Shaping a minibinder for the PID domain of Disabled homolog 1

A phenylalanine on a loop marks this site on the PID domain of human Disabled homolog 1, alongside a helix bearing leucines and charged side chains. The structures and binding effects described here all come from computation, and none has been measured in a laboratory.

Target sequence: KGEGVRYKAKLIGIDEVSAARGDKLCQDSMMKLKGVVAGARSKGEHKQKIFLTISFGGIKIFDEKTGALQHHHAVHEISYIAKDITDHRAFGYVCGKEGNHRFVAIKTAQAAEPVILDLRDLFQLIYELKQREELEKKAQKDKQCEQAVYQTIL

Starting 78-residue minibinder: SSRREREMLKAVARFVLRRLRRSKNKRRAMRFVKSILEELIEEIKSPEVREFAKEILSAKSPEEFEEALRRVLEELDQ

In silico complex, binder last:
């Protein structure tokens, strides 16, 4: 109930990046992480199997085998979502705050584009709801100001 | 407030309807947006607004879902 849709995936890796956004930044980081994965695979290591959920709480990444929550990035911590132009089953996102940005790279079980679209649509919805709430608070504050001025002028 | 919750549900319903119409895989889109609505209904306190959300969530096909969304939007507009 309210648990959200699970997306079966594998974690490619997490990389420190120098900025909050940018297609080139993300693509370079993706290639770097895939290089690391390729090296590890030649030694018999495999990408971690995960599932992720997308909700108002942001992105949560769980270990598939144990179900343990491994990463949780709130919506306000996520600054950019990027597809991998070389791999239709890969995408990533930039998270963190000024001075400490990370790129999280994901290999999806199915095409990545539906997941990217779900993320972008949800973030747009959250932004619109937040803007509506702030406008409502402004309207209430303006009304309180008007009442206080009226009462003071007696 | 009931008015705030009504406006919130309207915004969400419009978003969901737009998402569904744009989607090539209607059933996949419906599953995703239903999960969002289920999360939202946990935060709604007004019985009237909760009943609107439940009506939408009771749909079992993309066609029923779209119809429920349109009907609820009409009711929320008066």
């Amino acid at each position: 109930k309210g648990e959200g849709v699970r997306y079966k995936a594998k974690l490619i890796g997490i990389d420190e990046v120098s900025a909050a956004r940018g297609d080139k930044l993300c693509q370079d980081s993706m290639m770097k992480l895939k290089g690391v994965v390729a090296g590890a695979r030649s030694k018999g290591e495999h990408k971690q199997k995960i599932f992720l959920t997308i909700s108002f709480g942001g992105i949560k990444i769980f270990d598939e085998k144990t179900g343990a929550l491994q990463h949780h990035h709130a919506v306000h911590e996520i600054s950019y979502i990027a597809k991998d132009i070389t791999d239709h089953r890969a995408f990533g996102y930039v998270c963190g705050k000024e001075g400490n940005h990370r790129f999280v790279a994901i290999k999806t079980a199915q095409a990545a584009e539906p997941v990217i679209l779900d993320l972008r649509d949800l973030f747009q919805l959250i932004y619109e709801l937040k803007q509506r709430e702030e406008l409502e608070k402004k309207a209430q504050k303006d009304k309180q100001c008007e009442q206080a001025v009226y009462q003071t002028i007696l | 407030s009931s008015r705030r919750e009504r406006e919130m549900l309207k915004a969400v319903a419009r978003f969901v309807l737009r998402r569904l119409r744009r989607s090539k895989n209607k059933r996949r889109a419906m599953r995703f947006v239903k999960s969002i609505l289920e999360e939202l209904i946990e935060e709604i306190k007004s019985p009237e607004v909760r009943e609107f959300a439940k009506e939408i969530l009771s749909a079992k096909s993309p066609e029923e879902f779209e119809e429920a969304l349109r009907r609820v939007l009409e009711e929320l507009d008066q």

At the start, the binder's first helix lays Phe15 against target Asp121 and Leu125, while binder Arg19 pairs with target Asp118 and Asp121. Its second helix brings Ile36 and Glu39 to the target's loop phenylalanine, Phe56. Each round mutates the current lead, the best binder so far.

1. Is methionine 8 to lysine expected to keep, gain or lose binding? It is likely to keep it. In the first helix, Met8 only grazes target Leu129, whereas lysine rests against it, presumably through its hydrocarbon stem. Elsewhere, binder Arg22 loses its salt bridge to target Asp121, and binder Phe32 leaves target Ile54. The starting design remains the lead.

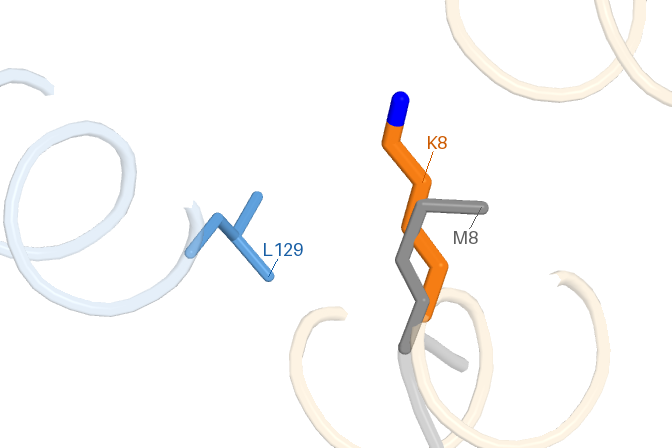
Methionine 8 to lysine, with the old side chain in gray, the new one in orange and target Leu129 in blue. Throughout, dashed lines are the polar contacts of just the one model drawn; the discussion ignores those that don't recur across predictions.

2. Will glutamate 7 to aspartate and glutamate 42 to leucine let the binder engage more strongly? No, about as strongly, by prediction. Binder Glu7 forms a salt bridge with target Arg132; the shorter aspartate loses it and sits near the like-charged target Glu136. Position 42 stays marginal. A new bridge from binder Arg18 to target Glu128 may compensate. Neither mutation is kept.

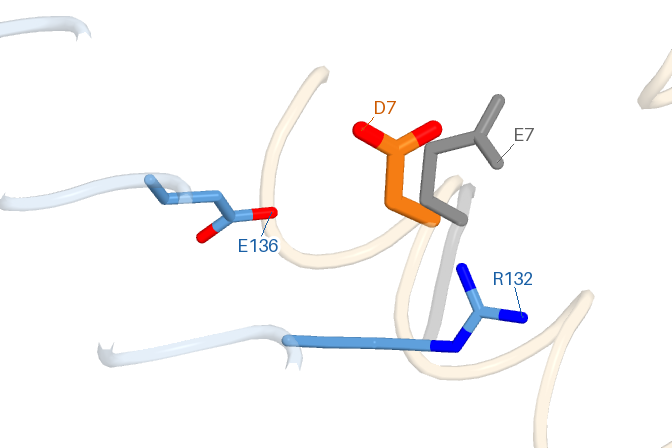
Glutamate 7 to aspartate, with target Arg132 and Glu136.

3. Are methionine 8 to isoleucine and glutamate 38 to threonine expected to enhance or reduce affinity? The pair is expected to do neither. Binder Ile8 finds nonpolar partners in target Tyr150 and Leu154, while position 38 gives up a faint touch on target Gly2. The added packing brings no evident advantage, and the lead stands.

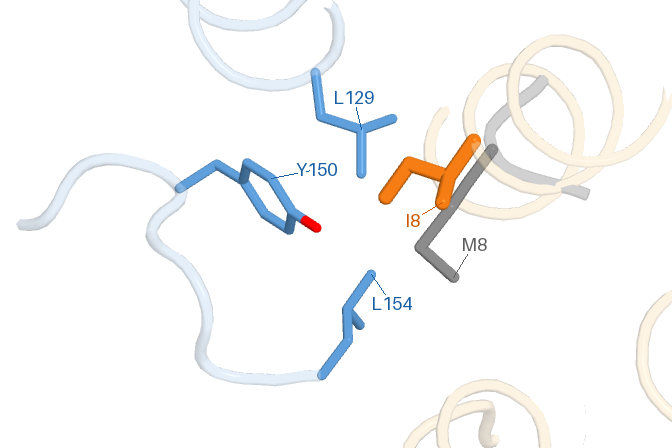
Methionine 8 to isoleucine, with target Leu129, Tyr150 and Leu154.

4. Are phenylalanine 15 to methionine and phenylalanine 32 to leucine likely to harm binding? Yes, they are likely harmful. Binder Met15 keeps target Leu125 but trades Asp121 for Glu128. In the second helix, Leu32 keeps target Asp118 but trades Ile54 for Val5 and Leu122. The binder shifts, breaking the salt bridges from its Arg19 to target Asp118 and its Arg22 to target Asp121. The broad rings may help seat the helices, though neither mutation can be blamed alone. Both are dropped.

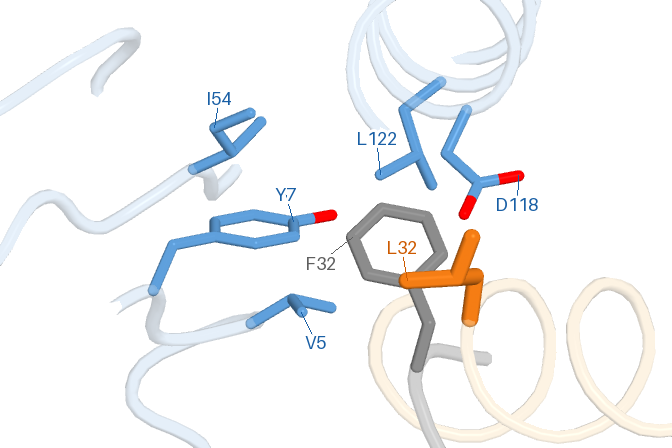
Phenylalanine 32 to leucine, with target Val5, Ile54, Asp118 and Leu122.

5. Is it true that arginine 4 to serine would leave binding unaffected? Yes, predicted binding is essentially unaffected. Near the start of the first helix, Arg4 leans on target Glu136, which the small serine scarcely reaches. That contact appears dispensable. The starting design stays in the lead.

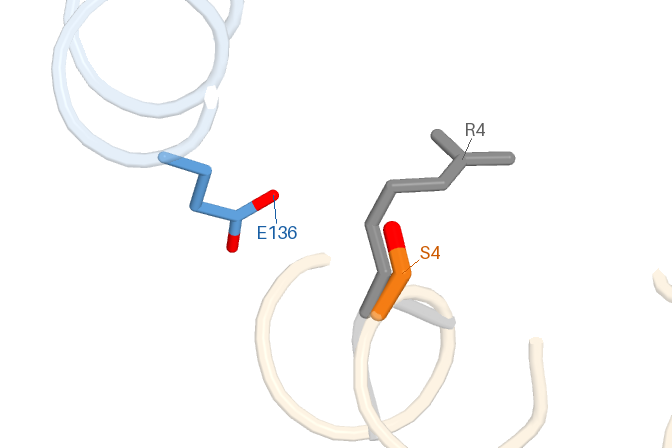
Arginine 4 to serine, with target Glu136.

6. Does combining arginine 4 to serine, phenylalanine 15 to tryptophan and leucine 40 to valine help, hurt or make no difference? It helps predicted binding greatly. Binder Trp15 retains the contacts with target Asp121 and Leu125, adds Leu122, and hydrogen-bonds to the Asp121 backbone, which phenylalanine's ring cannot do. Binder Val40 settles against target Phe56, which leucine only brushed. Ser4 again hardly reaches target Glu136 and was neutral alone, so the other mutations are the likelier contributors, in unknown shares. All three enter the new lead.

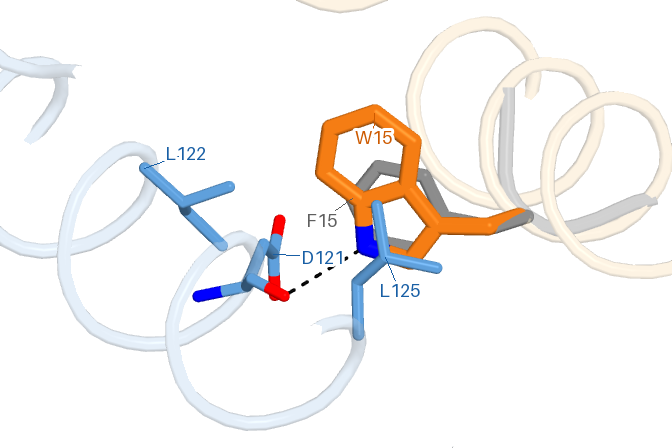
Phenylalanine 15 to tryptophan, with target Asp121, Leu122 and Leu125.

7. Should we expect arginine 18 to histidine with arginine 31 to methionine to keep, gain or lose binding? The variant is likely to keep it. Neither residue at binder position 18 holds a lasting contact, and both at position 31 merely skim target Val5. The current lead is unchanged.

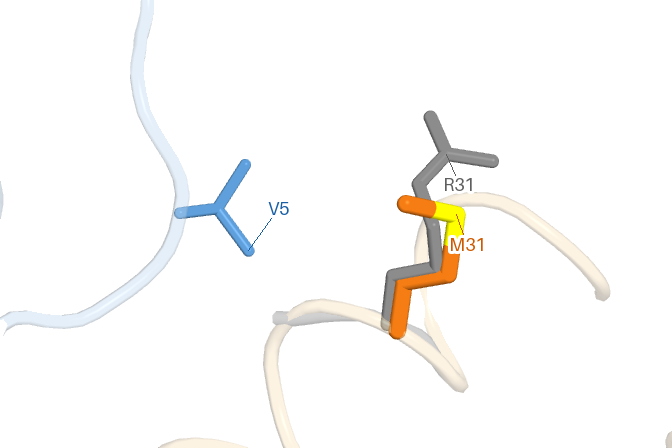
Arginine 31 to methionine, with target Val5.

8. Will glutamate 43 to tryptophan let the binder engage more strongly? Yes, it is predicted to bind more strongly. In the second helix, Glu43 has no stable partner on the target, but tryptophan lies against target Phe56. A large nonpolar side chain plausibly covers more of that ring, alongside binder Ile36 and Val40. This mutation is tested alone, so the gain is its own, and it is carried forward.

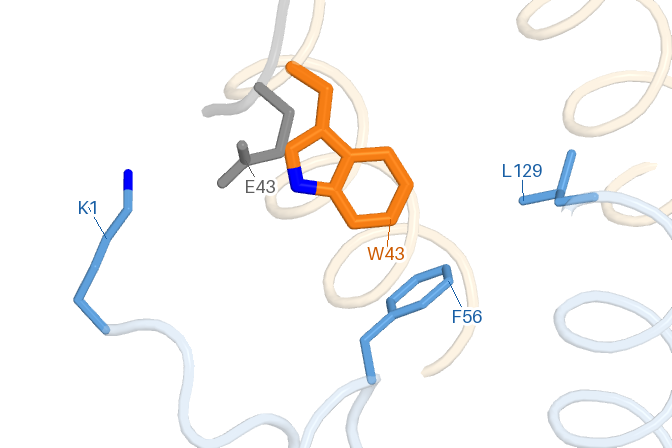
Glutamate 43 to tryptophan, with target Lys1, Phe56 and Leu129.

9. Are glutamate 7 to alanine, lysine 26 to proline and glutamate 38 to arginine expected to enhance or reduce affinity? They are expected to do neither. Alanine cannot maintain the salt bridge to target Arg132, and binder positions 26 and 38 make no steady contact before or after. As in round 2, that bridge seems expendable. None of the mutations is kept.

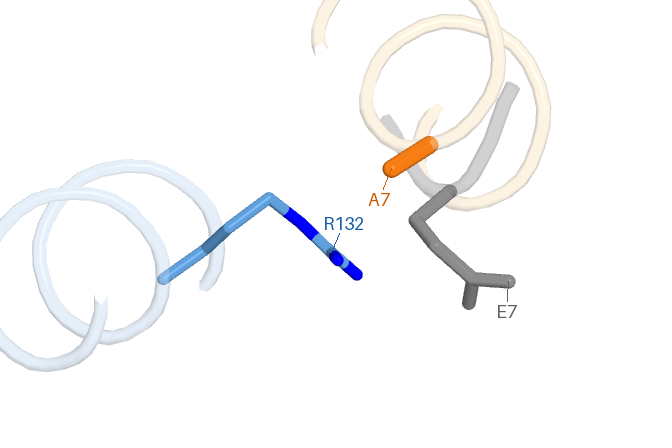
Glutamate 7 to alanine, with target Arg132.

10. Are methionine 8 to lysine and phenylalanine 52 to methionine likely to harm binding? No, they are likely neutral. Binder Lys8, like methionine, makes only glancing contact around target Leu129. Position 52, in the third helix, stays off the interface with either side chain. The current lead stands.

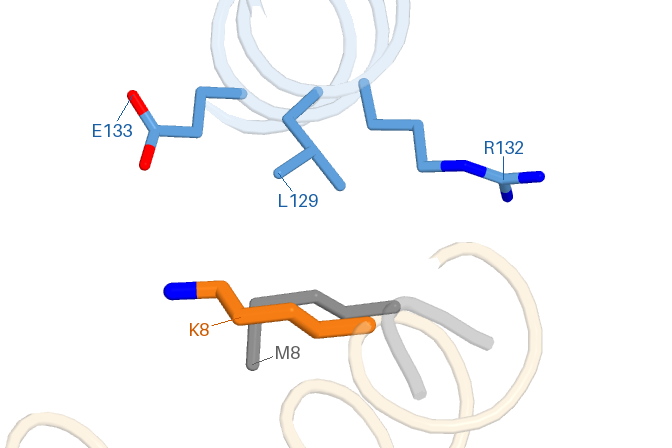
Methionine 8 to lysine, with target Leu129, Arg132 and Glu133.

11. Is it true that valine 16 to alanine and tryptophan 43 to methionine would leave binding unaffected? Yes, modelled binding is essentially unaffected. Binder position 16 has no lasting target contact either way, and Met43 takes over the packing against target Phe56. This suggests that position 43 needs nonpolar reach more than an aromatic ring. The lead retains Val16 and Trp43.

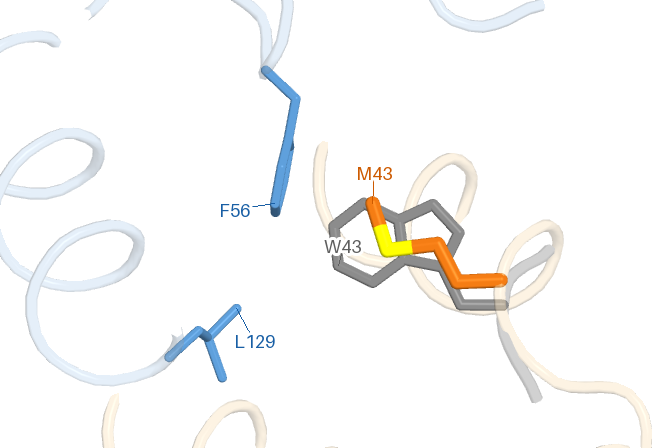
Tryptophan 43 to methionine, with target Phe56 and Leu129.

12. Does glutamate 39 to tyrosine help, hurt or make no difference? It hurts predicted binding severely. Binder Glu39 fits against target Ser55 and Phe56 and hydrogen-bonds to the Phe56 backbone. Tyrosine still touches Phe56 but bonds to target Thr152 instead. The binder moves, its Arg19 leaving target Asp121 and its Arg28 leaving target Pro114. The backbone bond probably helps hold the binder in register. The mutation is discarded.

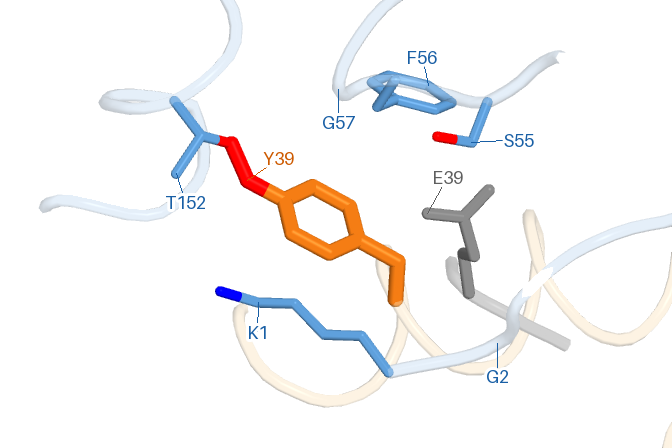
Glutamate 39 to tyrosine, with target Lys1, Ser55, Phe56 and Thr152.

13. Is alanine 11 to isoleucine with arginine 14 to lysine expected to keep, gain or lose binding? It is likely to gain slightly. In the first helix, Ala11 hardly reaches target Leu129 and Arg132, while the larger isoleucine nestles against both. Position 14 has no steady contact either way, and binder Glu7 loses its bridge to target Arg132. The added packing is the plausible cause, although it is not isolated. Both mutations join the lead.

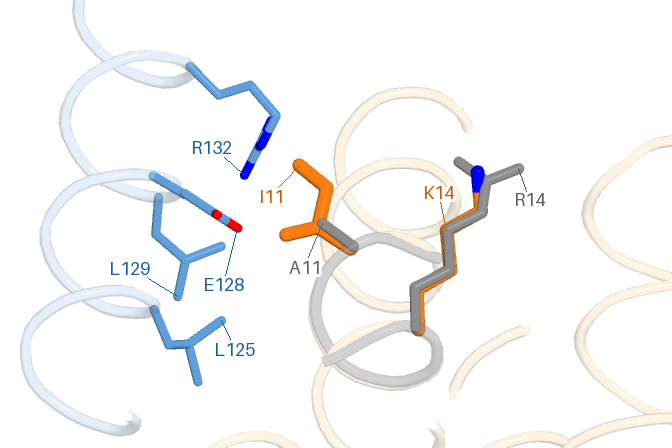
Alanine 11 to isoleucine and arginine 14 to lysine, with target Leu125, Glu128, Leu129 and Arg132.

14. Will glutamate 39 to tyrosine let this updated lead engage more strongly? No, it is predicted to bind far less strongly. Tyrosine now lies against target Gly2, Ser55 and Phe56, but the backbone hydrogen bond is again missing. Binder Arg19 and Arg28 also lose their packing on target Asp121 and Pro114, respectively. Touching the loop is apparently no substitute for bonding to it, and Glu39 stays.

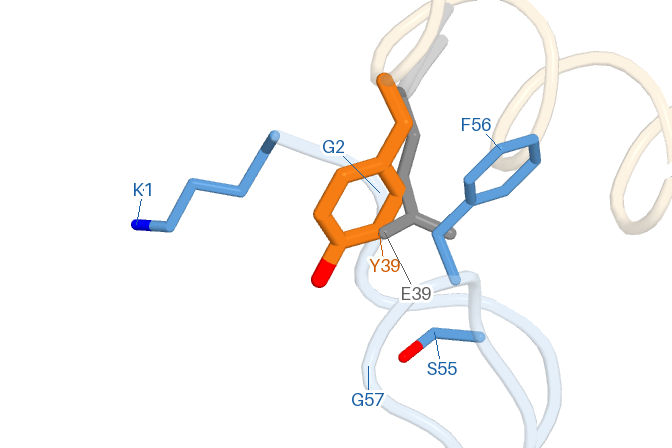
Glutamate 39 to tyrosine, with target Gly2, Ser55 and Phe56.

15. Are arginine 3 to glutamate, methionine 8 to lysine and lysine 54 to arginine expected to enhance or reduce affinity? They are expected to do neither. Binder positions 3 and 54 remain without stable target partners. Binder Lys8 turns a light touch on target Leu129 into closer packing, with no more benefit than in round 1. The lead is unchanged.

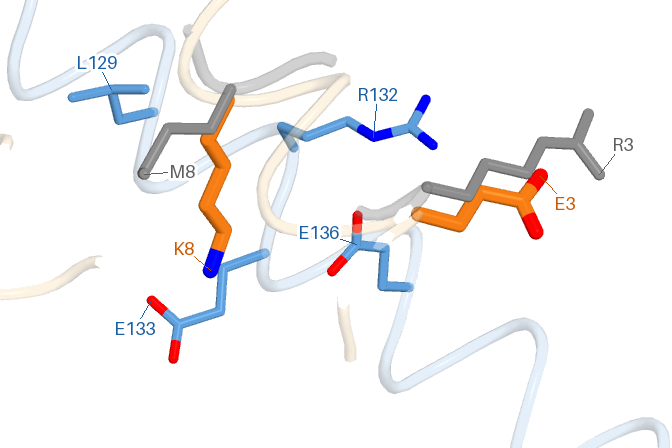
Methionine 8 to lysine and arginine 3 to glutamate, with target Leu129, Arg132, Glu133 and Glu136.

16. Are arginine 19 to lysine, phenylalanine 32 to arginine and glutamate 39 to leucine likely to harm binding? Yes, they are likely very harmful. No reliable bound arrangement emerges, so only the old contacts offer clues. Leucine's side chain cannot hydrogen-bond to the target Phe56 backbone, arginine puts a charge where a ring met target Ile54, and lysine may span target Asp118 and Asp121 less well. The blame cannot be apportioned, and all three are dropped.

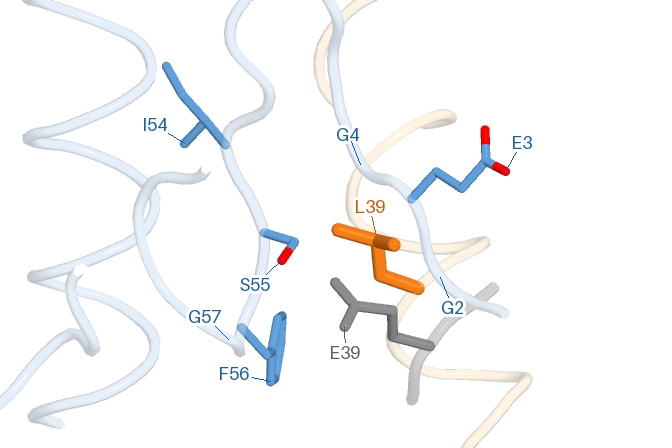
Glutamate 39 to leucine, with target Ile54, Ser55, Phe56 and Gly57.

The best design is the lead from round 13, predicted with a confident interface to bind far better than the start. It carries Ser4, Ile11, Lys14, Trp15, Val40 and Trp43.

Final sequence: SSRSEREMLKIVAKWVLRRLRRSKNKRRAMRFVKSILEEVIEWIKSPEVREFAKEILSAKSPEEFEEALRRVLEELDQ

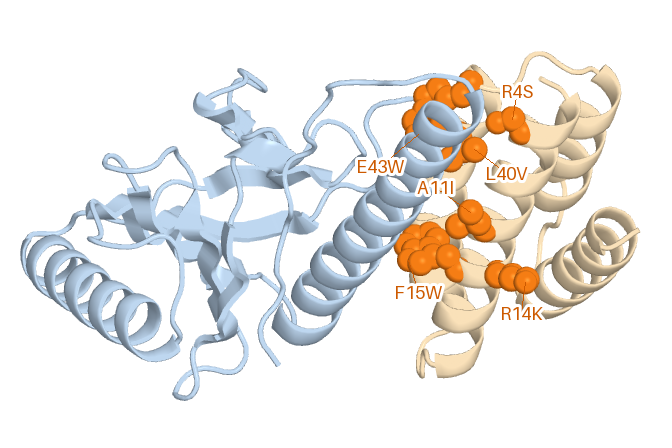
The whole final complex, with the target in pale blue, the binder in pale orange and the side chains that differ from the start as orange spheres.

The predictions favor a binder that holds both the target's loop and its helix. At the loop, they favor glutamate at binder position 39 to bond with the backbone of target Phe56, and nonpolar side chains at 36, 40 and 43 to surround that residue. Tryptophan or methionine appears to serve at 43. Along the helix, they favor tryptophan at binder position 15 against target Asp121 and Leu125 and, more modestly, isoleucine at 11 against target Leu129 and Arg132, though neither was tested alone. The best design also retains Phe32 against target Ile54, and Arg19, Arg22 and Arg28 facing the target's acidic Asp118 and Asp121.

The predictions argue against tyrosine at binder position 39, against replacing the rings at 15 and 32 together, and against disturbing 19, 32 and 39 at once. They offer little reward for extra contact at position 8, for preserving the salt bridge at position 7, or for mutations that still leave a side chain out of the target's reach.